# Minibinder designs against a Nostocales peptidase C-terminal domain protein

The target was the peptidase C-terminal archaeal/bacterial domain-containing protein from Nostocales.

Target sequence: MLNKTQKTKLFGVLAAISATCFLTPTPVRADNSQYIYEVGEQLAKAAIASGLGGYTLTHEPSIDLLTHGRSDYITVNLRAGTSYGIVGVCDRDCRDLDIALYDSRGNLIASDLQNDDIPTISINPTRSGTYRVRVDMASCNTSACYYGIGVFGQ

Starting binder sequence: MKISREEAVKEIMSLLREAFPDRKLSEKDLEIMANYLIDEMGLEEISKEDIKKFYEFFMEVVDKYDGKLSPEYAFVIALIAYLISKQ

Co-folded model of the target and the binder:
Amino acid sequence: MLNKTQKTKLFGVLAAISATCFLTPTPVRADNSQYIYEVGEQLAKAAIASGLGGYTLTHEPSIDLLTHGRSDYITVNLRAGTSYGIVGVCDRDCRDLDIALYDSRGNLIASDLQNDDIPTISINPTRSGTYRVRVDMASCNTSACYYGIGVFGQ
Amino acid sequence: MKISREEAVKEIMSLLREAFPDRKLSEKDLEIMANYLIDEMGLEEISKEDIKKFYEFFMEVVDKYDGKLSPEYAFVIALIAYLISKQ
């Protein structure tokens, strides 16, 4: 006198295969504070790795969001008689960042377009004045990445 | 004199609060900054002198920009200056 436990058989009825739209994970960027700390740390490390240890951070870092495949321009005033290193970094989703420097007359002075570990420009300006740094977000795994530009002088 | 991580966090938070007296930085924000500094310093042991050296760089940034920067941005600039100076 034993009650049988109800057995459930799984019957595989082929239902119409629903197209499941996987939401591609587009990471929501952290608030301003999060990416500012990340980029700031990378600027210091990149400057040290580029031989700029002991230099002075002479300009406010430029930290901003840049769309994959797009460019930004950053105006910097440089002084003749100071030796500068200009360093570019970007966040963890960035794969390639390129930088170039233009003088006050619009001439291309220098670029680091090679696939080096760290984009860096060295310049000893002969003229004080306005220069422009072009920043190219050459490869970003998300739609946009944060970049940082540091200017170090001695 | 070495101090515990907990003491270092509190010391840094106190200094950051003093640097921005007209800003109401949350305790959470201050704690995040303090922990970030300690982690980036990479020291096995922390001293009040290490904290003082960072604060000197931080106040130079605040003075230079006459309060135009957000606390977060001023902190990052001071952190960069501090880390570069150790080379």

All structures and outcomes here were computed from structure predictions, and none was measured in an assay.

## 1. I32L

The edit I32L, in binder helix 2, left predicted affinity about level with the starting design, which remained the reference. Leucine lay against target Y37 as isoleucine had, suggesting that either aliphatic shape could cover that ring. The pose shifted, and binder I84 lost touch with target G53.

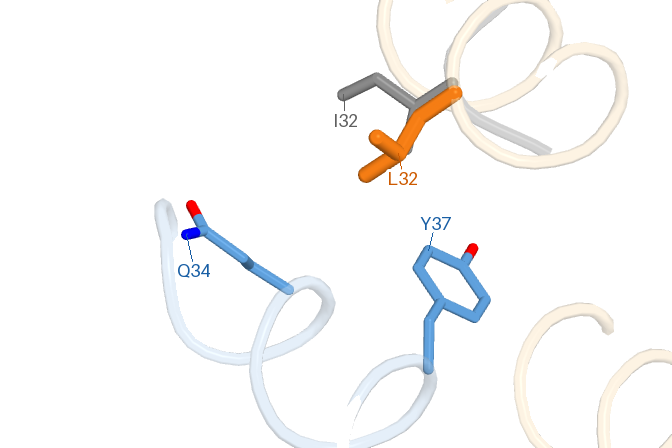
I32L near target Q34 and Y37, with the old binder overlaid on the new pose; old side chains are gray, new ones orange and target residues blue. Dashes in these pictures mark polar contacts in a single prediction; some don't hold up in repeat predictions, and the text doesn't count them.

## 2. Y36K and I80L

Predicted affinity was far lower with Y36K and I80L, and neither was kept. In the reference, binder Y36 in helix 2 rested on target Y37, while I80 in helix 4 sat among target G40, L43, A44, L57 and F152. The variant could not be placed reliably. Losing an aromatic ring or reshaping a hydrophobic contact could each have been responsible.

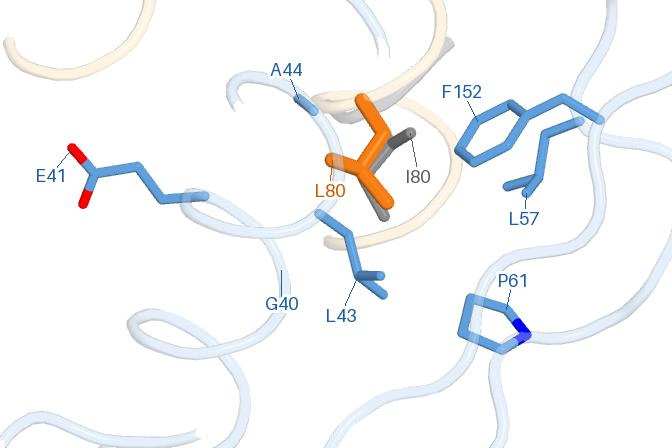
I80L overlaid on the earlier pose, near target G40, L43, A44, L57 and F152.

## 3. V76L and L83M

Pairing V76L with L83M, both in binder helix 4, also gave far lower predicted affinity. V76 had contacted target I36 and Y37, and L83 had covered target A44. No dependable binding mode emerged. The longer side chains may have crowded the target helix, though their effects could not be separated. The reference stood.

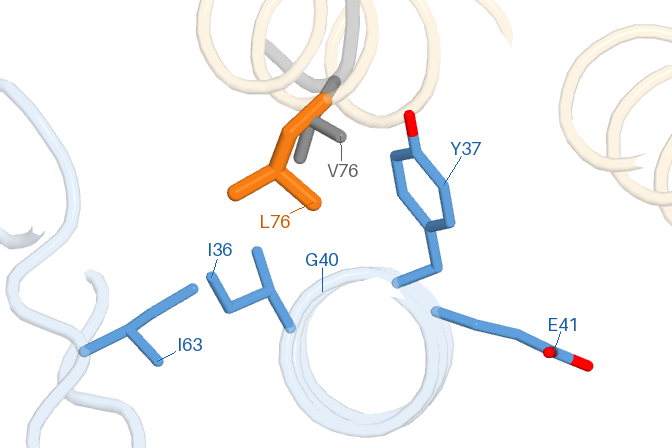
V76L beside target I36, Y37, G40 and I63.

## 4. Y36F and K64N

With Y36F and K64N, predicted affinity was essentially unchanged, and the edits were dropped. Binder F36 held on to target Y37 and also reached E41, so the tyrosine hydroxyl appeared dispensable. In binder helix 3, K64 had only grazed target L57 and T58, whereas N64 met F11 near the target's N-terminus. Binder I84 no longer lay against target G54.

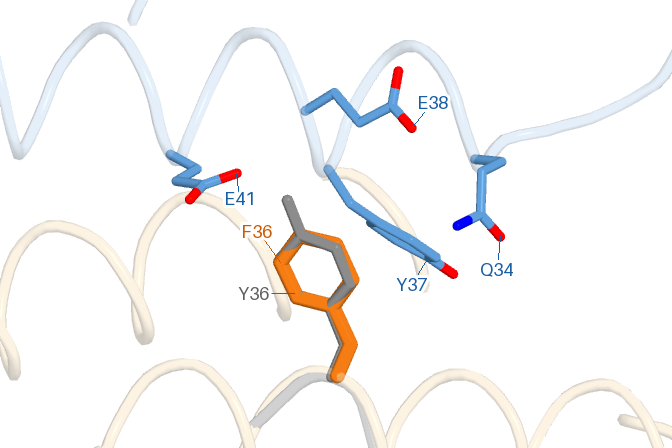
Y36F near target Y37 and E41, with the old binder overlaid on the new pose.

## 5. E72I and Q87I

The design carrying E72I and Q87I had far lower predicted affinity and was discarded. Binder E72 in helix 4 had leaned on target Y37, and the terminal Q87 on target I48 and G53. Both edits put a branched hydrocarbon in place of a flexible polar side chain, and the modelled arrangement became uncertain. Extra hydrophobicity was apparently not enough, even beside nonpolar target groups.

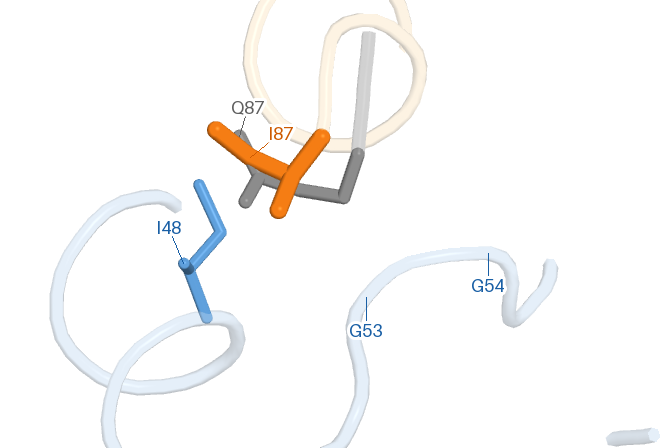
Q87I overlaid on the earlier pose, near target I48, G53 and G54.

## 6. Y36T and Y73E

Y36T with Y73E resulted in lower predicted affinity, so the reference stayed. Binder Y73 in helix 4 had contacted target I36, E60 and I63 and hydrogen-bonded to the backbone of P61. In a shifted pose, E73 met target F11 instead, T36 made no lasting contact, and binder I84 left target G53. Removing the rings probably cost packing, and a carboxylate may have been unwelcome near target E60.

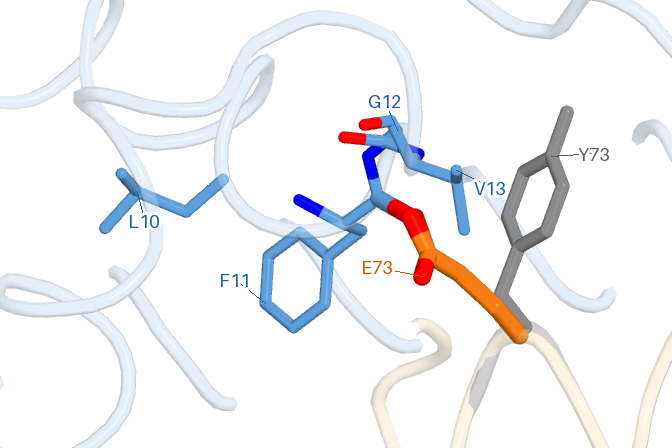
Y73E near target L10, F11 and V13, with the old binder overlaid on the new pose.

## 7. I80L

On its own, I80L made predicted affinity far lower and was rejected. Binder I80 had fitted between the target helix bearing G40, L43 and A44 and the side chains of L57 and F152; with leucine, no reliable pose was found. The two residues are isomers, so shape probably mattered more than size. This edit was enough to account for design 2, leaving the effect of Y36K unknown.

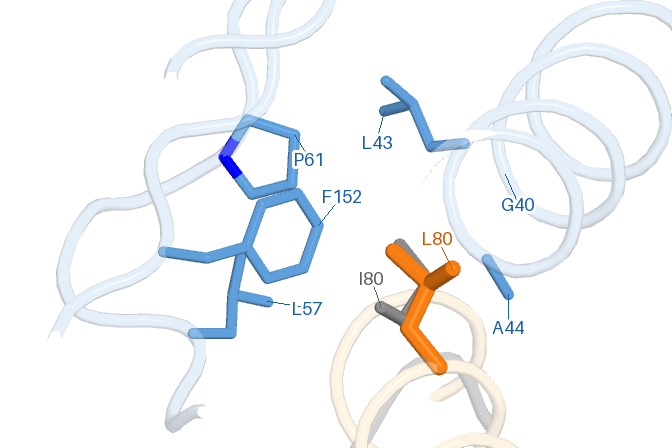
I80L overlaid on the earlier pose, among target G40, L43, A44, L57 and F152.

## 8. M33F and E72D

Predicted affinity fell far below the reference with M33F and E72D, and neither was retained. Binder M33 in helix 2 had just brushed target Y37, which E72 also contacted. The variant had no trustworthy placement. A rigid ring at 33 might have crowded Y37, or the shorter aspartate might have failed to cover it.

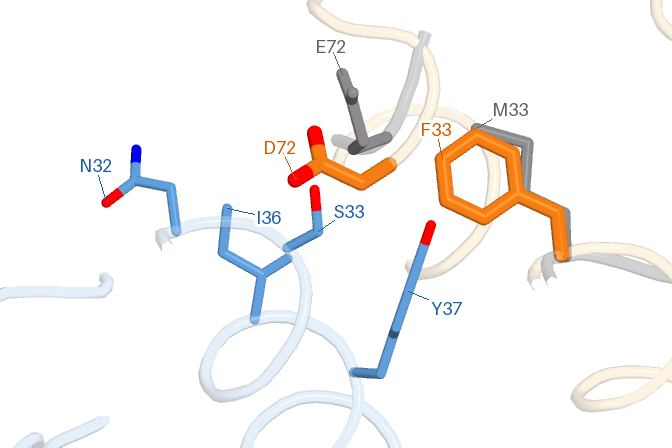
E72D and M33F overlaid on the earlier pose, near target S33, I36 and Y37.

## 9. I80Y

I80Y likewise produced far lower predicted affinity, leaving the reference in place. The hydrophobic site around target G40, L43, A44, L57 and F152 had accommodated binder I80, but tyrosine yielded no convincing complex. A large ring with a polar tip was probably too much for a site that had not even accepted leucine.

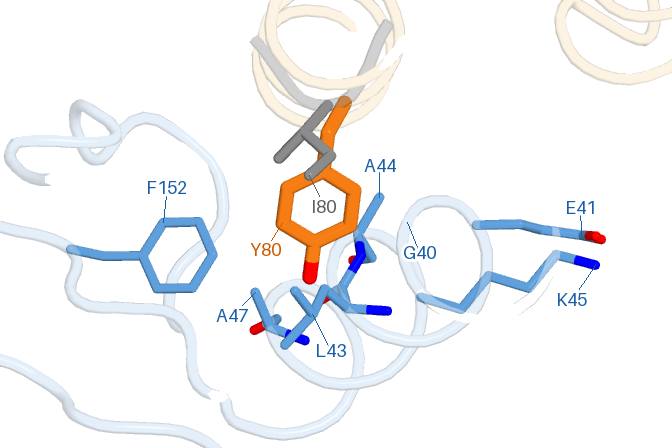
I80Y overlaid on the earlier pose, near target G40, L43, A44 and F152.

## 10. Y73D and I80V

Combining Y73D and I80V led to far lower predicted affinity, and the pair was set aside. Aspartate at binder position 73 brought negative charge near target E60 and could not donate a side-chain hydrogen bond to the P61 backbone. Valine at 80 kept isoleucine's branching with less reach into the hydrophobic site. The pose was unresolved, and either edit could have been the cause.

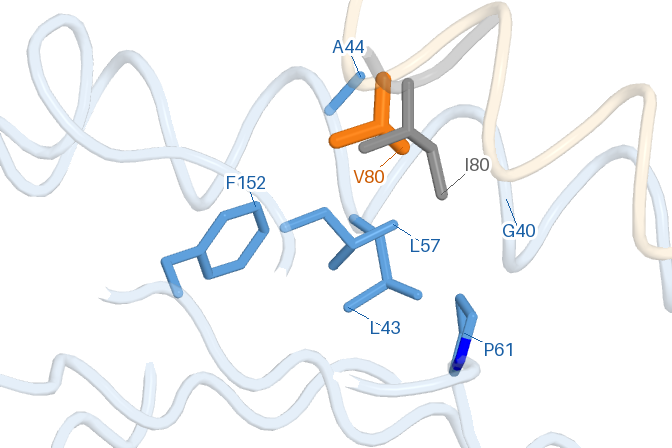
I80V among target G40, L43, A44, L57 and F152.

## 11. M33Q and I84L

For M33Q with I84L, predicted affinity was lower, and the reference was retained. Binder I84, at the end of helix 4, had contacted target A44, I48, G53, G54, Y55 and F152, with a backbone-to-backbone hydrogen bond to G54. L84 kept only F152, while Q33 settled against target Y37. As the pose shifted, binder Y73 lost its bond to target P61 and its contact with I63. The thinner packing offered a plausible explanation, although neither edit was tested alone.

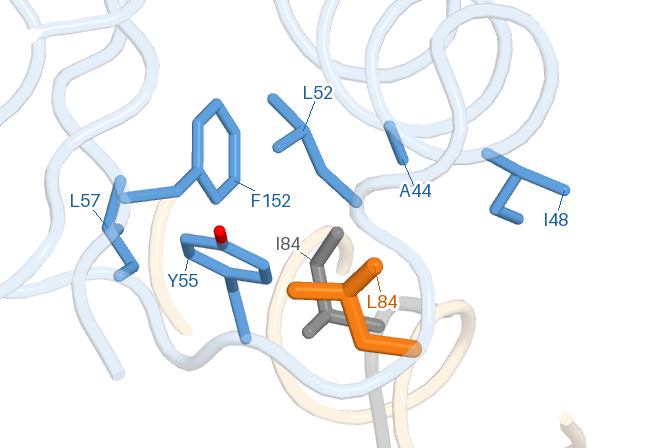
I84L near target A44, I48, Y55 and F152, with the old binder overlaid on the new pose.

## 12. Y73F and Q87I

Y73F plus Q87I gave far lower predicted affinity and was not carried forward. Binder F73 lacked the hydroxyl available for bonding to the target P61 backbone, and I87 replaced the glutamine beside target I48 and G53. No reliable pose remained to inspect. Because Q87I had also been in design 5, the loss could not be assigned to the missing hydroxyl.

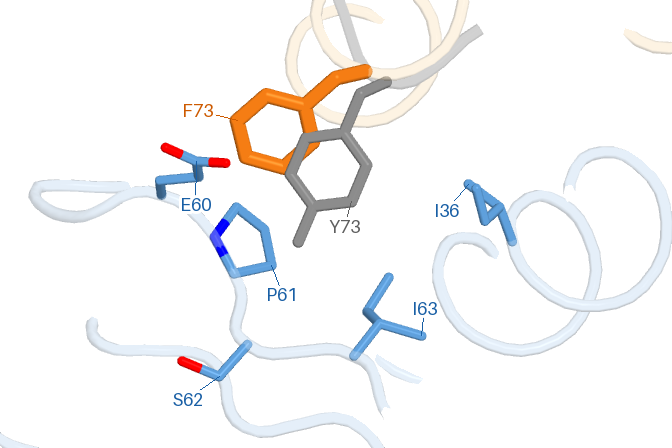
Y73F overlaid on the earlier pose, near target I36, E60, P61 and I63.

## 13. I32L and I84F

Predicted affinity was higher with I32L and I84F, and this design became the reference. Binder F84 kept target A44, I48, G53, Y55 and F152 and added A47, giving up the contact and backbone bond with G54. L32 reached target Q34 as well as Y37. In the shifted pose, binder L79 gained target E41, I80 lost G40, and Y73 lost its P61 bond and I63 packing.

A broad ring plausibly suited the hydrophobic patch around target I48 and F152. I32L alone had been neutral, so the gain appeared to need F84, either by itself or in combination with L32.

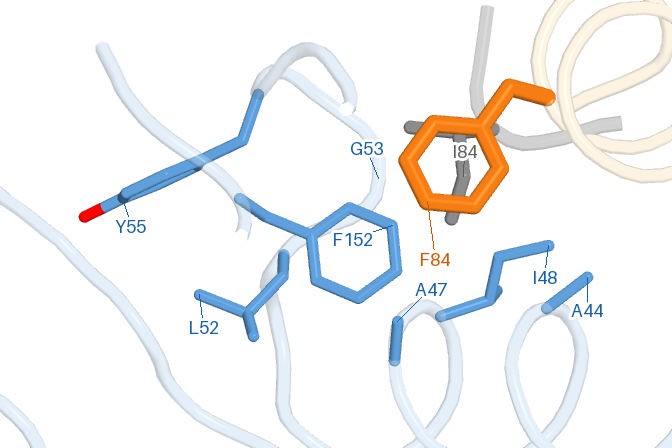
I84F against target A44, A47, I48, G53, Y55 and F152.

## 14. E60K

E60K, in binder helix 3, made little difference to predicted affinity and was not adopted. The pose moved, but neither glutamate nor lysine made a persistent target contact, which probably explained why the charge reversal mattered so little.

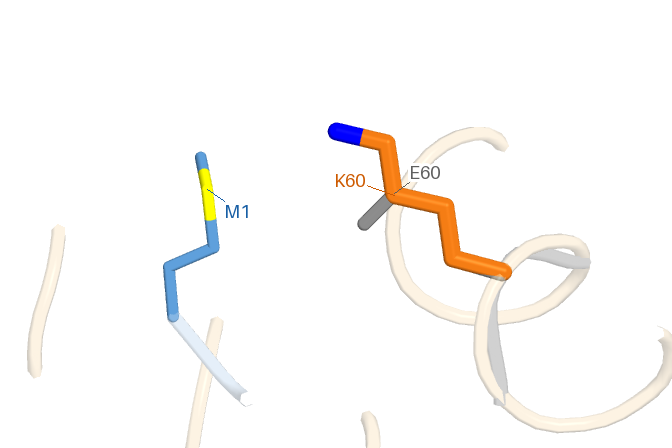
Binder E60K with target M1, the old binder overlaid on the new pose.

## 15. Y73R

The single edit Y73R brought higher predicted affinity and joined the reference. By this stage, binder Y73 had been resting on target E60 and hydrogen-bonding to the backbone of I63. R73 kept that bond without the E60 contact, and binder Y36 gained a hydrogen bond to target E41. Arginine is a flexible donor, unlike the glutamate, aspartate and phenylalanine tried here. Its positive charge may also have suited the area near target E60, although no salt bridge appeared.

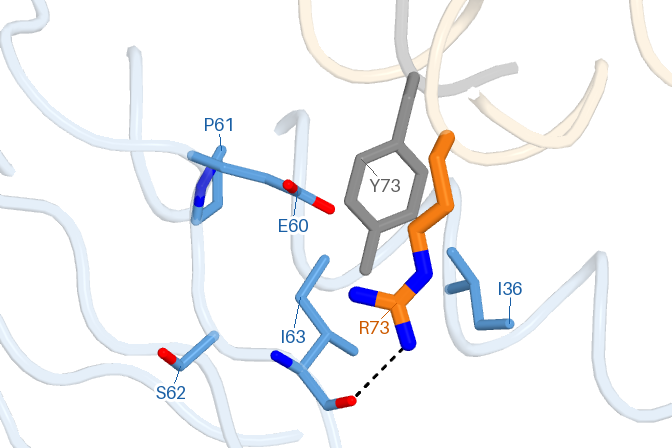
Y73R near target I36, E60, P61 and I63.

## 16. Y36F and D63E

Y36F together with D63E moved predicted affinity higher, and both were kept. Binder Y36 had lain against target Y37, E38 and E41, hydrogen-bonding to E41. In a shifted pose, F36 gave up that bond but extended its packing to target Q34. Binder position 63, in helix 3, had no stable target contact before or after. Broader ring packing may have helped, but Y36F had been part of a neutral pair in design 4, and neither edit was isolated.

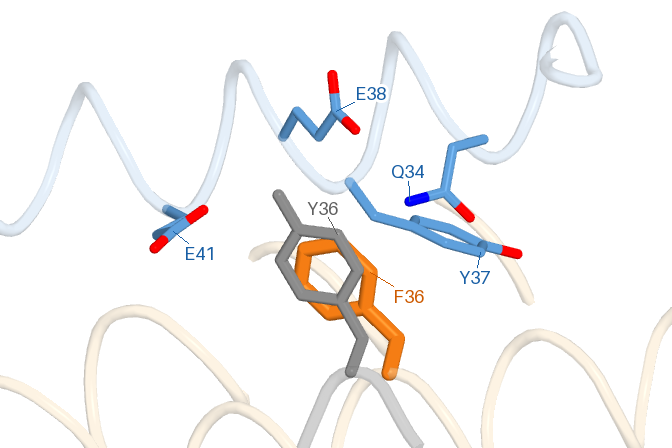
Y36F against target Q34, Y37, E38 and E41.

## The resulting binder

Design 16 was the best overall, carrying I32L, Y36F, D63E, Y73R and I84F. Its predicted affinity was far higher than the starting design's, and its interface was modelled with confidence.

Final binder sequence: MKISREEAVKEIMSLLREAFPDRKLSEKDLELMANFLIDEMGLEEISKEDIKKFYEFFMEVVEKYDGKLSPERAFVIALIAYLFSKQ

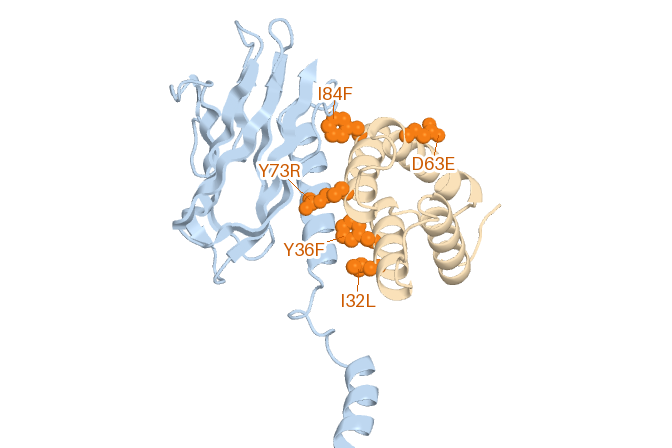
The final complex, with the target pale blue, the binder pale orange and side chains differing from the start as orange spheres.

## What the predictions favored

The predictions favored largely hydrophobic coverage of the target helix from S33 to I48. Binder L32, M33, F36, E72, F75 and V76 gathered around target Y37, with an aliphatic side chain at 32 and an aromatic one at 36. Binder I80, L83 and F84 covered target A44, with the ring at 84 extending to A47, I48 and F152, while binder I77 lay against target L57 and P61.

Polar contacts flanked this surface. Position 73 favored arginine, which hydrogen-bonded to the target I63 backbone. Binder Q87 bonded to the target G53 backbone, and binder E40 formed a salt bridge with target K45. Like charges remained close between binder E40 and target E41, and between binder D29 and target D31; relieving them was not tested.

The clearest thing to avoid was replacing binder I80, where leucine and tyrosine each sharply lowered predicted affinity. Acidic residues at 73, leucine at 84, isoleucine at 87, substitutions at 33 or 72, and longer side chains at 76 and 83 were also disfavored, but only in paired edits, so their individual costs remained uncertain.